# Substitutions in a minibinder against SufU

The target is the Fe-S cluster assembly sulfur transfer protein SufU from Pseudostreptobacillus hongkongensis.

Target sequence: MNLEKLYQQTILEYNRSDLKKEIDDPTDVERGHNPSCGDDLSLVLKIDGNKIVDASFLGNGCAISTASSAILVELIKDKDVDFAKKLVTAFFKMMKSESLTEDERNILGNSEILEITKDMPARIKCSTLSWHSLKVILEKY

Starting binder sequence: HLSLAERIRIFNERAKPLRKEFPDAFAGFDANKPGTYSGFLERVGALKLKDSVRILRLIVRTLYSPEFLEFLKQ

Structure prediction before any mutation:
Amino acid sequence: MNLEKLYQQTILEYNRSDLKKEIDDPTDVERGHNPSCGDDLSLVLKIDGNKIVDASFLGNGCAISTASSAILVELIKDKDVDFAKKLVTAFFKMMKSESLTEDERNILGNSEILEITKDMPARIKCSTLSWHSLKVILEKY
Amino acid sequence: HLSLAERIRIFNERAKPLRKEFPDAFAGFDANKPGTYSGFLERVGALKLKDSVRILRLIVRTLYSPEFLEFLKQ
């Protein structure tokens, strides 16, 4: 087994953790669409004041975009908007191969496993799809 | 800026509790020997998801670099 295969196996196991659900009275819905591969996932948040009180995603995506969205939702649920902004910043620094502090690495949590996709041009759009959606939502706050 | 040798030293230091917790996964593994990685990664993949992710995150955080990818080709 090589590092890429272990990564793919881990992604498939995350895909089985069904985190797709509707949210009652969401405050923010942002569609992420990749017309090249057909990924079409919407990030759905309920933000109350400075707190992300619920988070989910809906639609259809490949295994990587689904797993990346599941990890994202797990990381931001019940967190402050300010934490989510730090998370997005750290994530895109990681994907751009910029240096990260130990605190930024700790903020990333399980999304660190997605770093491998930065070196795979066909997969990087899948990994980042919902993270771009989150960035757009957070600009309003 | 970190050399591969420094990355391996950091990995080995931070891996100590994981080696104790998962001795069968680390059996026969030497981070300085590229040939031991294939068997190691296979045994890591056989763990429960939460444990595989813990070890995979450590590899990514400490070892993963262009130098490491070249090292694994040996």
């Amino acid at each position: 087994m090589n590092l890429e295969k272990l990564y793919q196996q881990t992604i498939l196991e995350y895909n089985r953790s069904d985190l797709k659900k509707e949210i009652d009275d969401p405050t923010d819905v942002e569609r992420g669409h990749n017309p090249s591969c057909g990924d079409d996932l919407s990030l759905v948040l309920k933000i109350d004041g400075n707190k992300i009180v619920d988070a989910s995603f809906l639609g259809n995506g490949c295994a990587i975009s689904t797993a990346s969205s599941a990890i994202l939702v797990e990381l931001i649920k019940d967190k402050d908007v300010d934490f989510a902004k730090k998370l997005v910043t750290a994530f895109f620094k990681m994907m751009k191969s910029e240096s990260l502090t130990e605190d930024e690495r700790n903020i990333l949590g399980n999304s660190e496993i997605l770093e491998i996709t930065k070196d795979m041009p066909a997969r990087i759009k899948c990994s980042t799809l919902s993270w771009h959606s989150l960035k757009v939502i957070l600009e309003k706050y | 800026h970190l050399s591969l040798a420094e990355r391996i030293r950091i990995f080995n230091e931070r891996a100590k509790p994981l080696r104790k917790e998962f001795p069968d996964a680390f059996a026969g593994f030497d981070a300085n020997k590229p040939g031991t990685y294939s068997g190691f990664l296979e045994r890591v993949g056989a763990l429960k998801l939460k444990d595989s992710v813990r070890i995979l995150r450590l590899i990514v955080r400490t070892l993963y670099s262009p130098e490491f990818l070249e090292f694994l080709k040996q």

All structures here are predicted, and every judgment of binding is computed from them rather than measured.

## L49V

L49V likely disfavors complex formation relative to the template, meaning the best design so far, here the starting binder. Leu49, in the binder's third helix, rests against the target's Glu13 and Tyr14. Valine keeps only Glu13, which suggests that it is too short to cover this patch. Leucine stays.

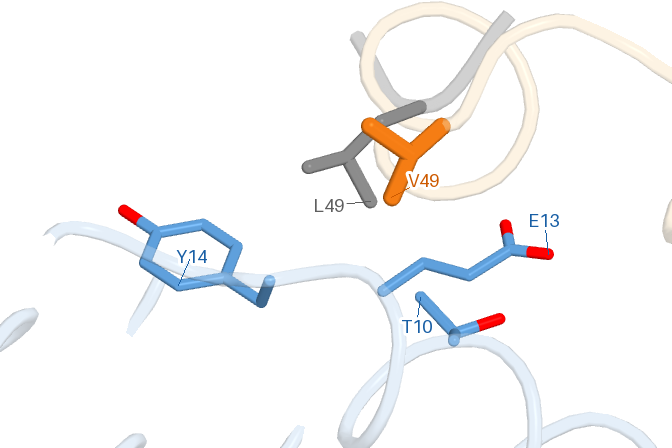
L49V beside target Thr10, Glu13 and Tyr14, with the old side chain gray, the new one orange and target residues blue. Dashes in these pictures mark polar contacts in a single prediction; the description keeps to bonds found in a majority of the models.

## S38Y and V60P

With S38Y and V60P in place, the binder is predicted to underperform the template. In its second helix, Ser38 hydrogen-bonds to the backbone of target Met1, whereas tyrosine lies against Met1 and Leu6. In the third helix, proline at 60 trades target Ile116 for Glu112, and binder Leu41 also loses the target's first residues. Proline may distort the helix, but the effects cannot be separated, and both substitutions are dropped.

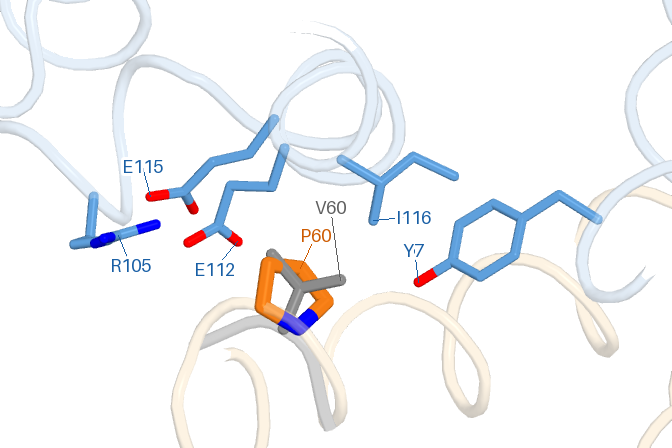
V60P with target Glu112, Glu115 and Ile116.

## H1L and L41F

The predicted verdict on H1L with L41F is improved binding. Binder position 1 makes no steady contact with either side chain. Phe41, in the second helix, meets target Met1, Asn2, Leu3 and Leu6 just as leucine did, and binder Leu56 now reaches Leu6 too. The ring may fill this largely hydrophobic site better, although it is not tested apart from H1L. Both enter the template.

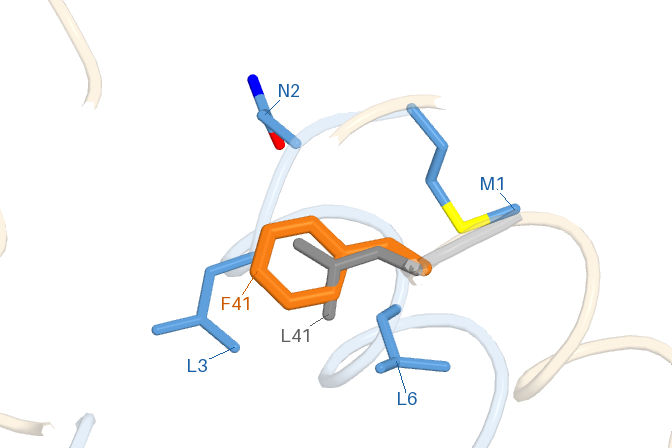
L41F among target Met1, Asn2, Leu3 and Leu6.

## R57E

With the template as the baseline, R57E sharply lowers predicted affinity. Arg57, in the binder's third helix, lies along target Gly109 and Asn110, hydrogen-bonds to the Gly109 backbone and forms a salt bridge with Glu112. Glutamate loses all of this and puts a negative charge near Glu112, probably turning attraction into repulsion. Arginine is kept.

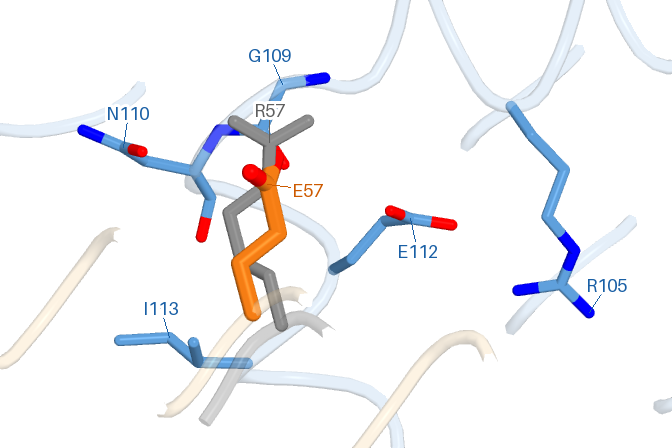
R57E near target Gly109, Asn110 and Glu112.

## A46K and R57K

Swapping in A46K and R57K is expected to leave a weaker binder. Position 46, in the binder's second helix, only grazes target Gln9 either way. Lys57 hydrogen-bonds to target Asn110 but lacks both the Glu112 salt bridge and the bond to the Gly109 backbone. Positive charge alone may therefore be insufficient without arginine's reach and branched hydrogen-bonding tip, though A46K could contribute. Neither is adopted.

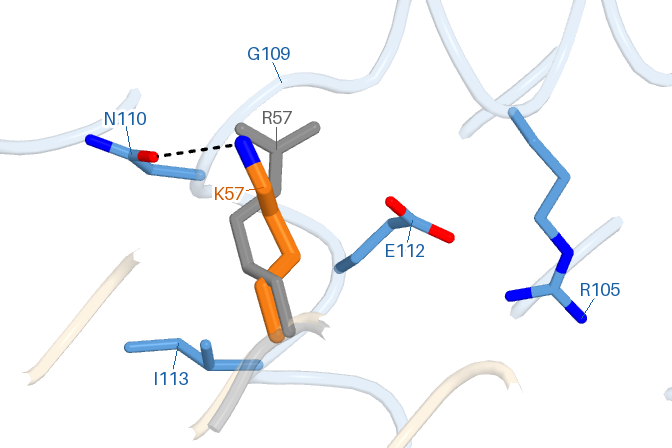
R57K alongside target Gly109, Asn110 and Glu112.

## S38P

Should S38P be made, recognition of the target is predicted to continue largely unaltered. Proline gives up the serine's hydrogen bond to the backbone of target Met1 and merely brushes that residue. A bond to the target's presumably mobile chain end seems to be worth little. The template keeps serine.

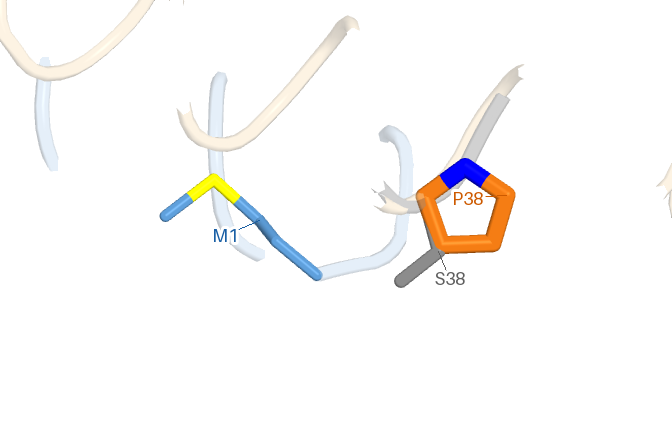
S38P next to target Met1.

## R14N

R14N likely leaves complex formation about the same. Arg14, in the binder's first helix, forms a salt bridge with target Glu102, while asparagine has no lasting contact. This ion pair appears dispensable, as solvent-exposed ones often are. The template is unchanged.

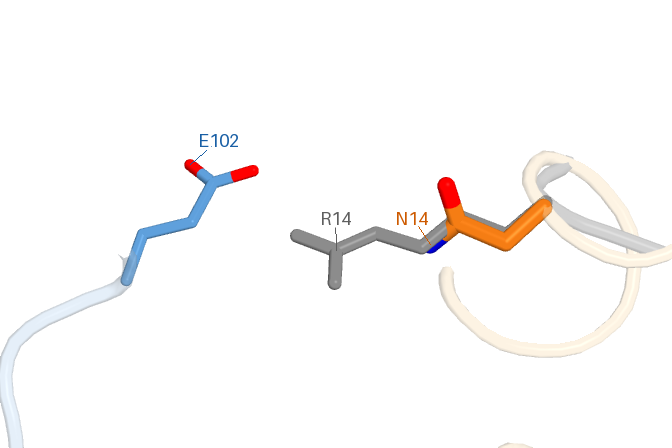
R14N and target Glu102.

## R57Y

With R57Y in place, the modelled binder falls far short of the template. Tyrosine leans on target Glu112 but forms no salt bridge and loses Gly109 and Asn110. Binder Arg14 and Arg61 also let go of target Glu102. New packing elsewhere does not compensate, and a neutral ring seems a poor replacement for arginine's polar bonds. The candidate is set aside.

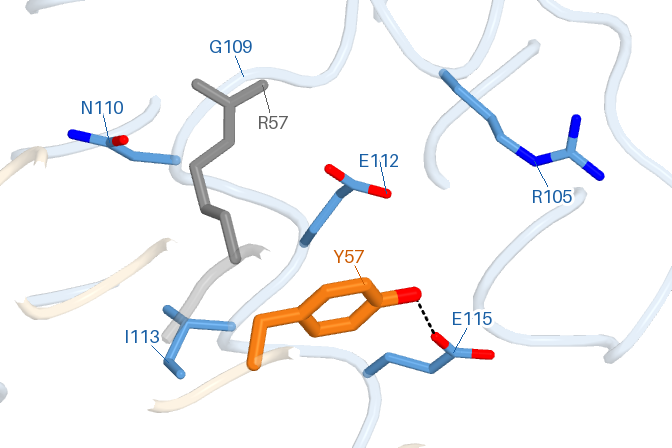
R57Y with target Gly109, Asn110 and Glu112.

## S38K and F41H

The computed verdict on S38K with F41H is greatly reduced binding. Lys38 exchanges the bond to target Met1 for contact with Asn2. His41 also loses Met1, while gaining hydrogen bonds to target Asn2 and the Leu3 backbone. Binder Gly45 loses its backbone bond to target Gln9, and binder Tyr64 leaves target Leu3. A polar ring among leucines is a plausible cause, but the lysine may share responsibility. Neither is carried forward.

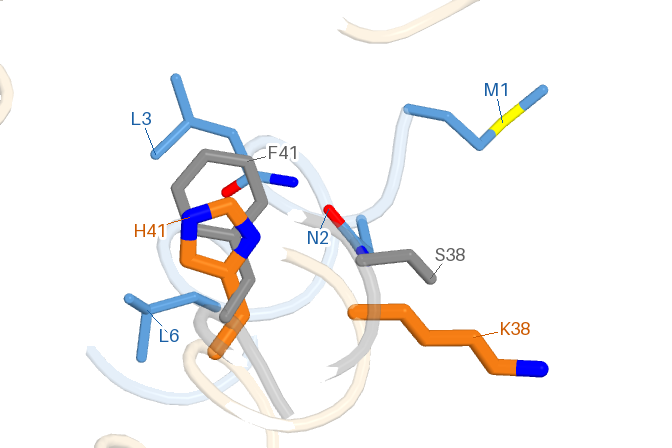
F41H and S38K around target Met1, Asn2, Leu3 and Leu6.

## F41Q

Against the template, F41Q lowers predicted affinity by a wide margin. Glutamine hydrogen-bonds to the backbone of target Asn2 and Leu3 and still touches Leu6, but gives up the ring's packing against Met1 and Leu3. This substitution isolates position 41 and suggests that hydrophobic coverage matters more there than added hydrogen bonds. Phenylalanine remains.

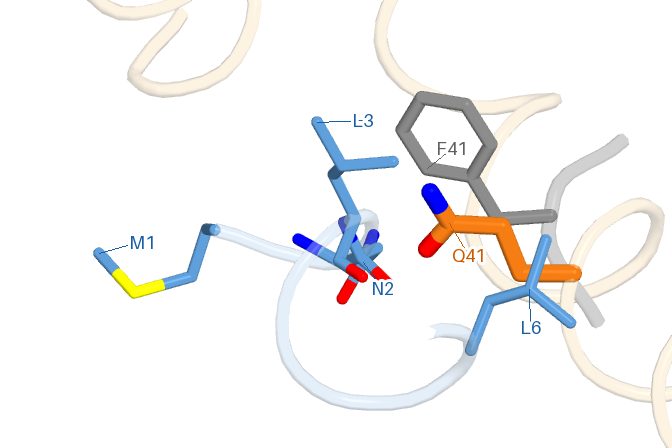
F41Q among target Met1, Asn2, Leu3 and Leu6.

## R14E

Swapping in R14E is predicted to give a stronger binder. Glu14 has no steady target contact, and the salt bridges from binder positions 14 and 61 to target Glu102 both disappear. Meanwhile, binder Val53 gains target Thr10 and Ile113, and binder Leu56 gains Tyr7. The third helix may sit better, but local contacts do not explain why glutamate helps when asparagine, which also breaks the bridge, does not. R14E joins the template.

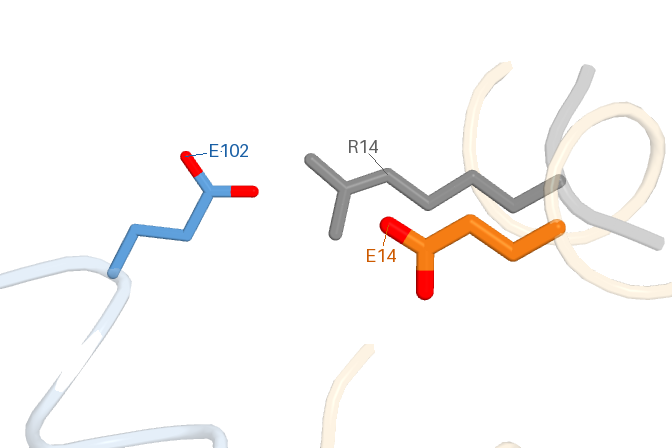
R14E and target Glu102.

## R57E with Glu14 present

Should R57E be made in this template, predicted recognition deteriorates severely. Here binder Arg57 bonds to the backbone of target Arg105 as well as Gly109, and pairs with Glu112. Glutamate replaces these interactions with a like charge near Glu112, and binder Val53 loses target Thr10 and Ile113. The charge mismatch apparently holds in both backgrounds, so arginine stays.

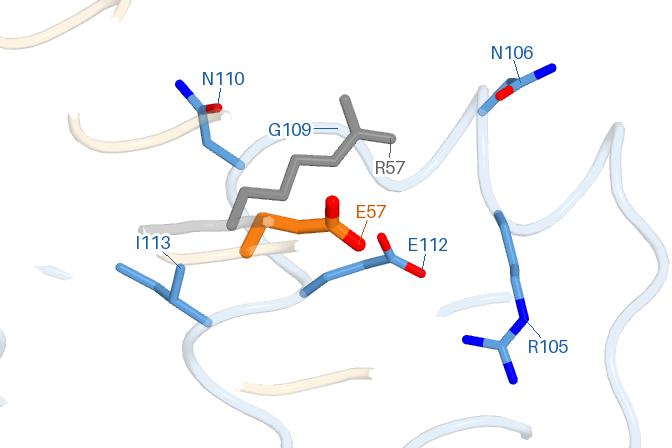
R57E near target Arg105, Gly109 and Glu112.

## R61Q and L69F

R61Q with L69F likely disfavors complex formation strongly. Arg61, one helical turn beyond Arg57 in the binder, also forms a salt bridge with target Glu112, which glutamine reduces to a neutral hydrogen bond. In the binder's fourth helix, Leu69 skims target Leu3, while phenylalanine makes no consistent contact. The lost charge is a reasonable suspect, although neither substitution is isolated. Both are discarded.

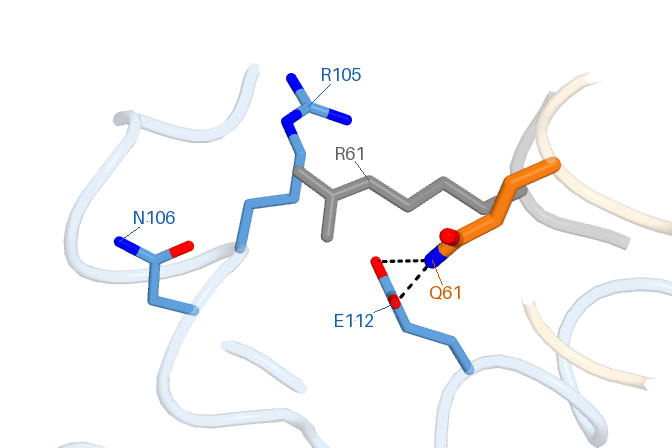
R61Q with target Arg105, Asn106 and Glu112.

## V44K

With V44K in place, the binder is predicted to lag far behind the template. Val44, in its second helix, sits against target Leu6, and lysine keeps that contact. Binder Val53, however, loses target Thr10 and Ile113, and binder Arg57 loses its bond to the target's Arg105 backbone. The contacts do not fully explain so large a drop, but a long, charged side chain may be costly beside Leu6. Valine is retained.

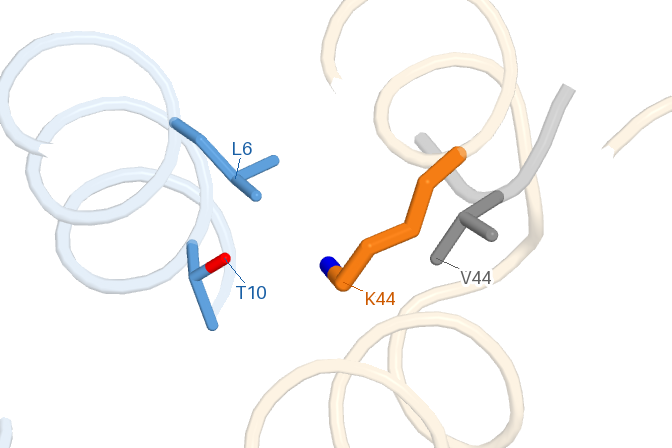
V44K beside target Leu6 and Thr10.

## S38Q

The predicted verdict on S38Q is essentially unchanged binding. Glutamine rests against target Met1 instead of hydrogen-bonding to its backbone. Binder Arg61 regains its salt bridge to target Glu102, while binder Tyr64 loses target Leu3. As with proline, the serine's bond appears optional. The template stays as it is.

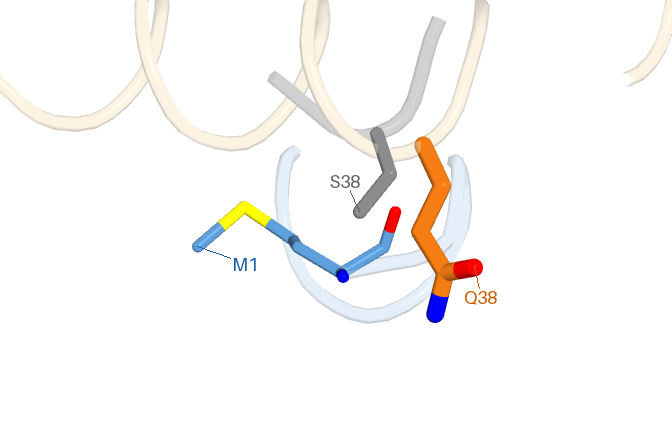
S38Q next to target Met1.

## L49F

With the template as the baseline, L49F raises predicted affinity. Phenylalanine keeps target Glu13 and Tyr14 and extends to Thr10. Binder Val53 gives up target Thr10, Tyr14 and Ile113, while binder Arg57 picks up Asn110 and Ile113. Together with the valine result at 49, this suggests that the patch favors a larger hydrophobic side chain. L49F is carried into the template.

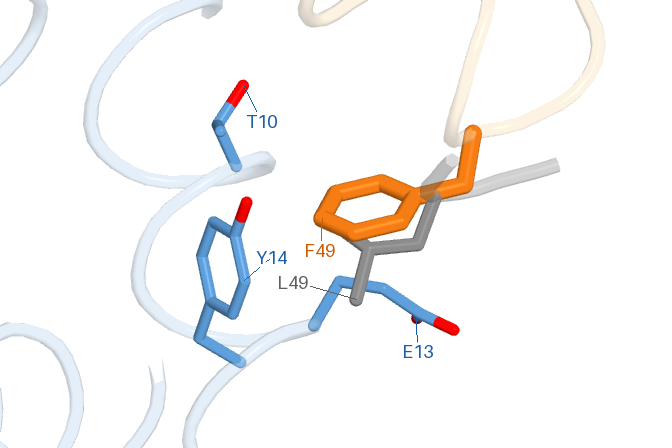
L49F against target Thr10, Glu13 and Tyr14.

## R57Y and R61A

Swapping in R57Y and R61A is expected to leave a much weaker binder. In the template, both binder arginines form salt bridges with target Glu112, and neither replacement can. The model cannot place this candidate reliably, so its contacts are unknown. R57Y is already very costly alone in an earlier template, which leaves the share of R61A uncertain. Both arginines are kept.

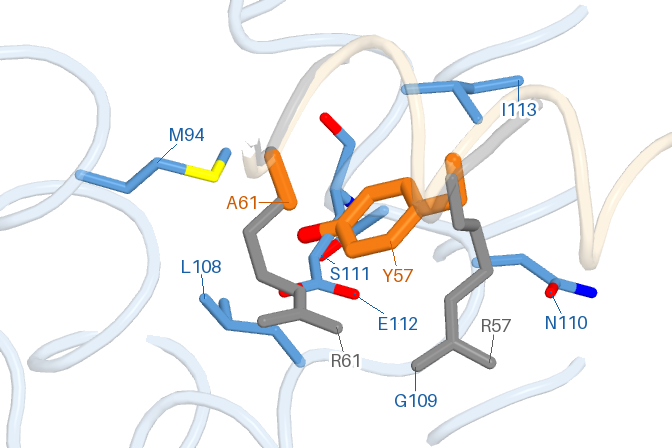
R57Y and R61A, overlaid on the template's pose, with target Gly109, Asn110, Glu112 and Ile113.

## The resulting design

The best design overall carries H1L, R14E, L41F and L49F. It is predicted to bind far better than the starting binder, and its interface is modelled with confidence.

Final binder sequence: LLSLAERIRIFNEEAKPLRKEFPDAFAGFDANKPGTYSGFFERVGALKFKDSVRILRLIVRTLYSPEFLEFLKQ

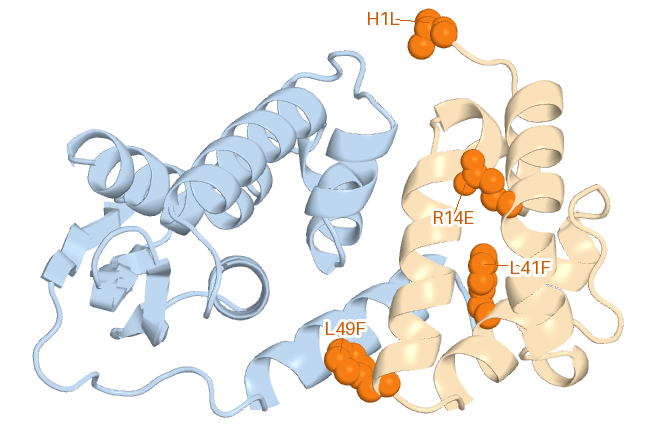
The final complex, with the target pale blue, the binder pale orange and side chains that differ from the start as orange spheres.

## What SufU wants from a binder

The predictions favor hydrophobic coverage of the target's N-terminal region. Binder position 41 suits a large nonpolar side chain against target Met1, Leu3 and Leu6, and position 49 suits phenylalanine across Thr10, Glu13 and Tyr14. Binder Val44 fits beside target Leu6. Binder Leu56, Val60 and Tyr64 extend the packing to target Ile113 and Ile116, though none is varied alone.

At target Glu112, the predictions favor arginine, most clearly at binder position 57, where it also bonds to the Gly109 backbone. Binder Arg61 seems worth keeping too, although its evidence comes only from paired substitutions. By contrast, the salt bridges to target Glu102 appear expendable: binder position 14 does best as a glutamate with no steady contact. Binder position 38 accepts serine, proline or glutamine.

The predictions argue against polar residues at binder position 41, lysine at 44, the shorter valine at 49, and glutamate or tyrosine at 57. Lysine at 57 and proline at 60 also look unfavorable, though each is seen only alongside another substitution.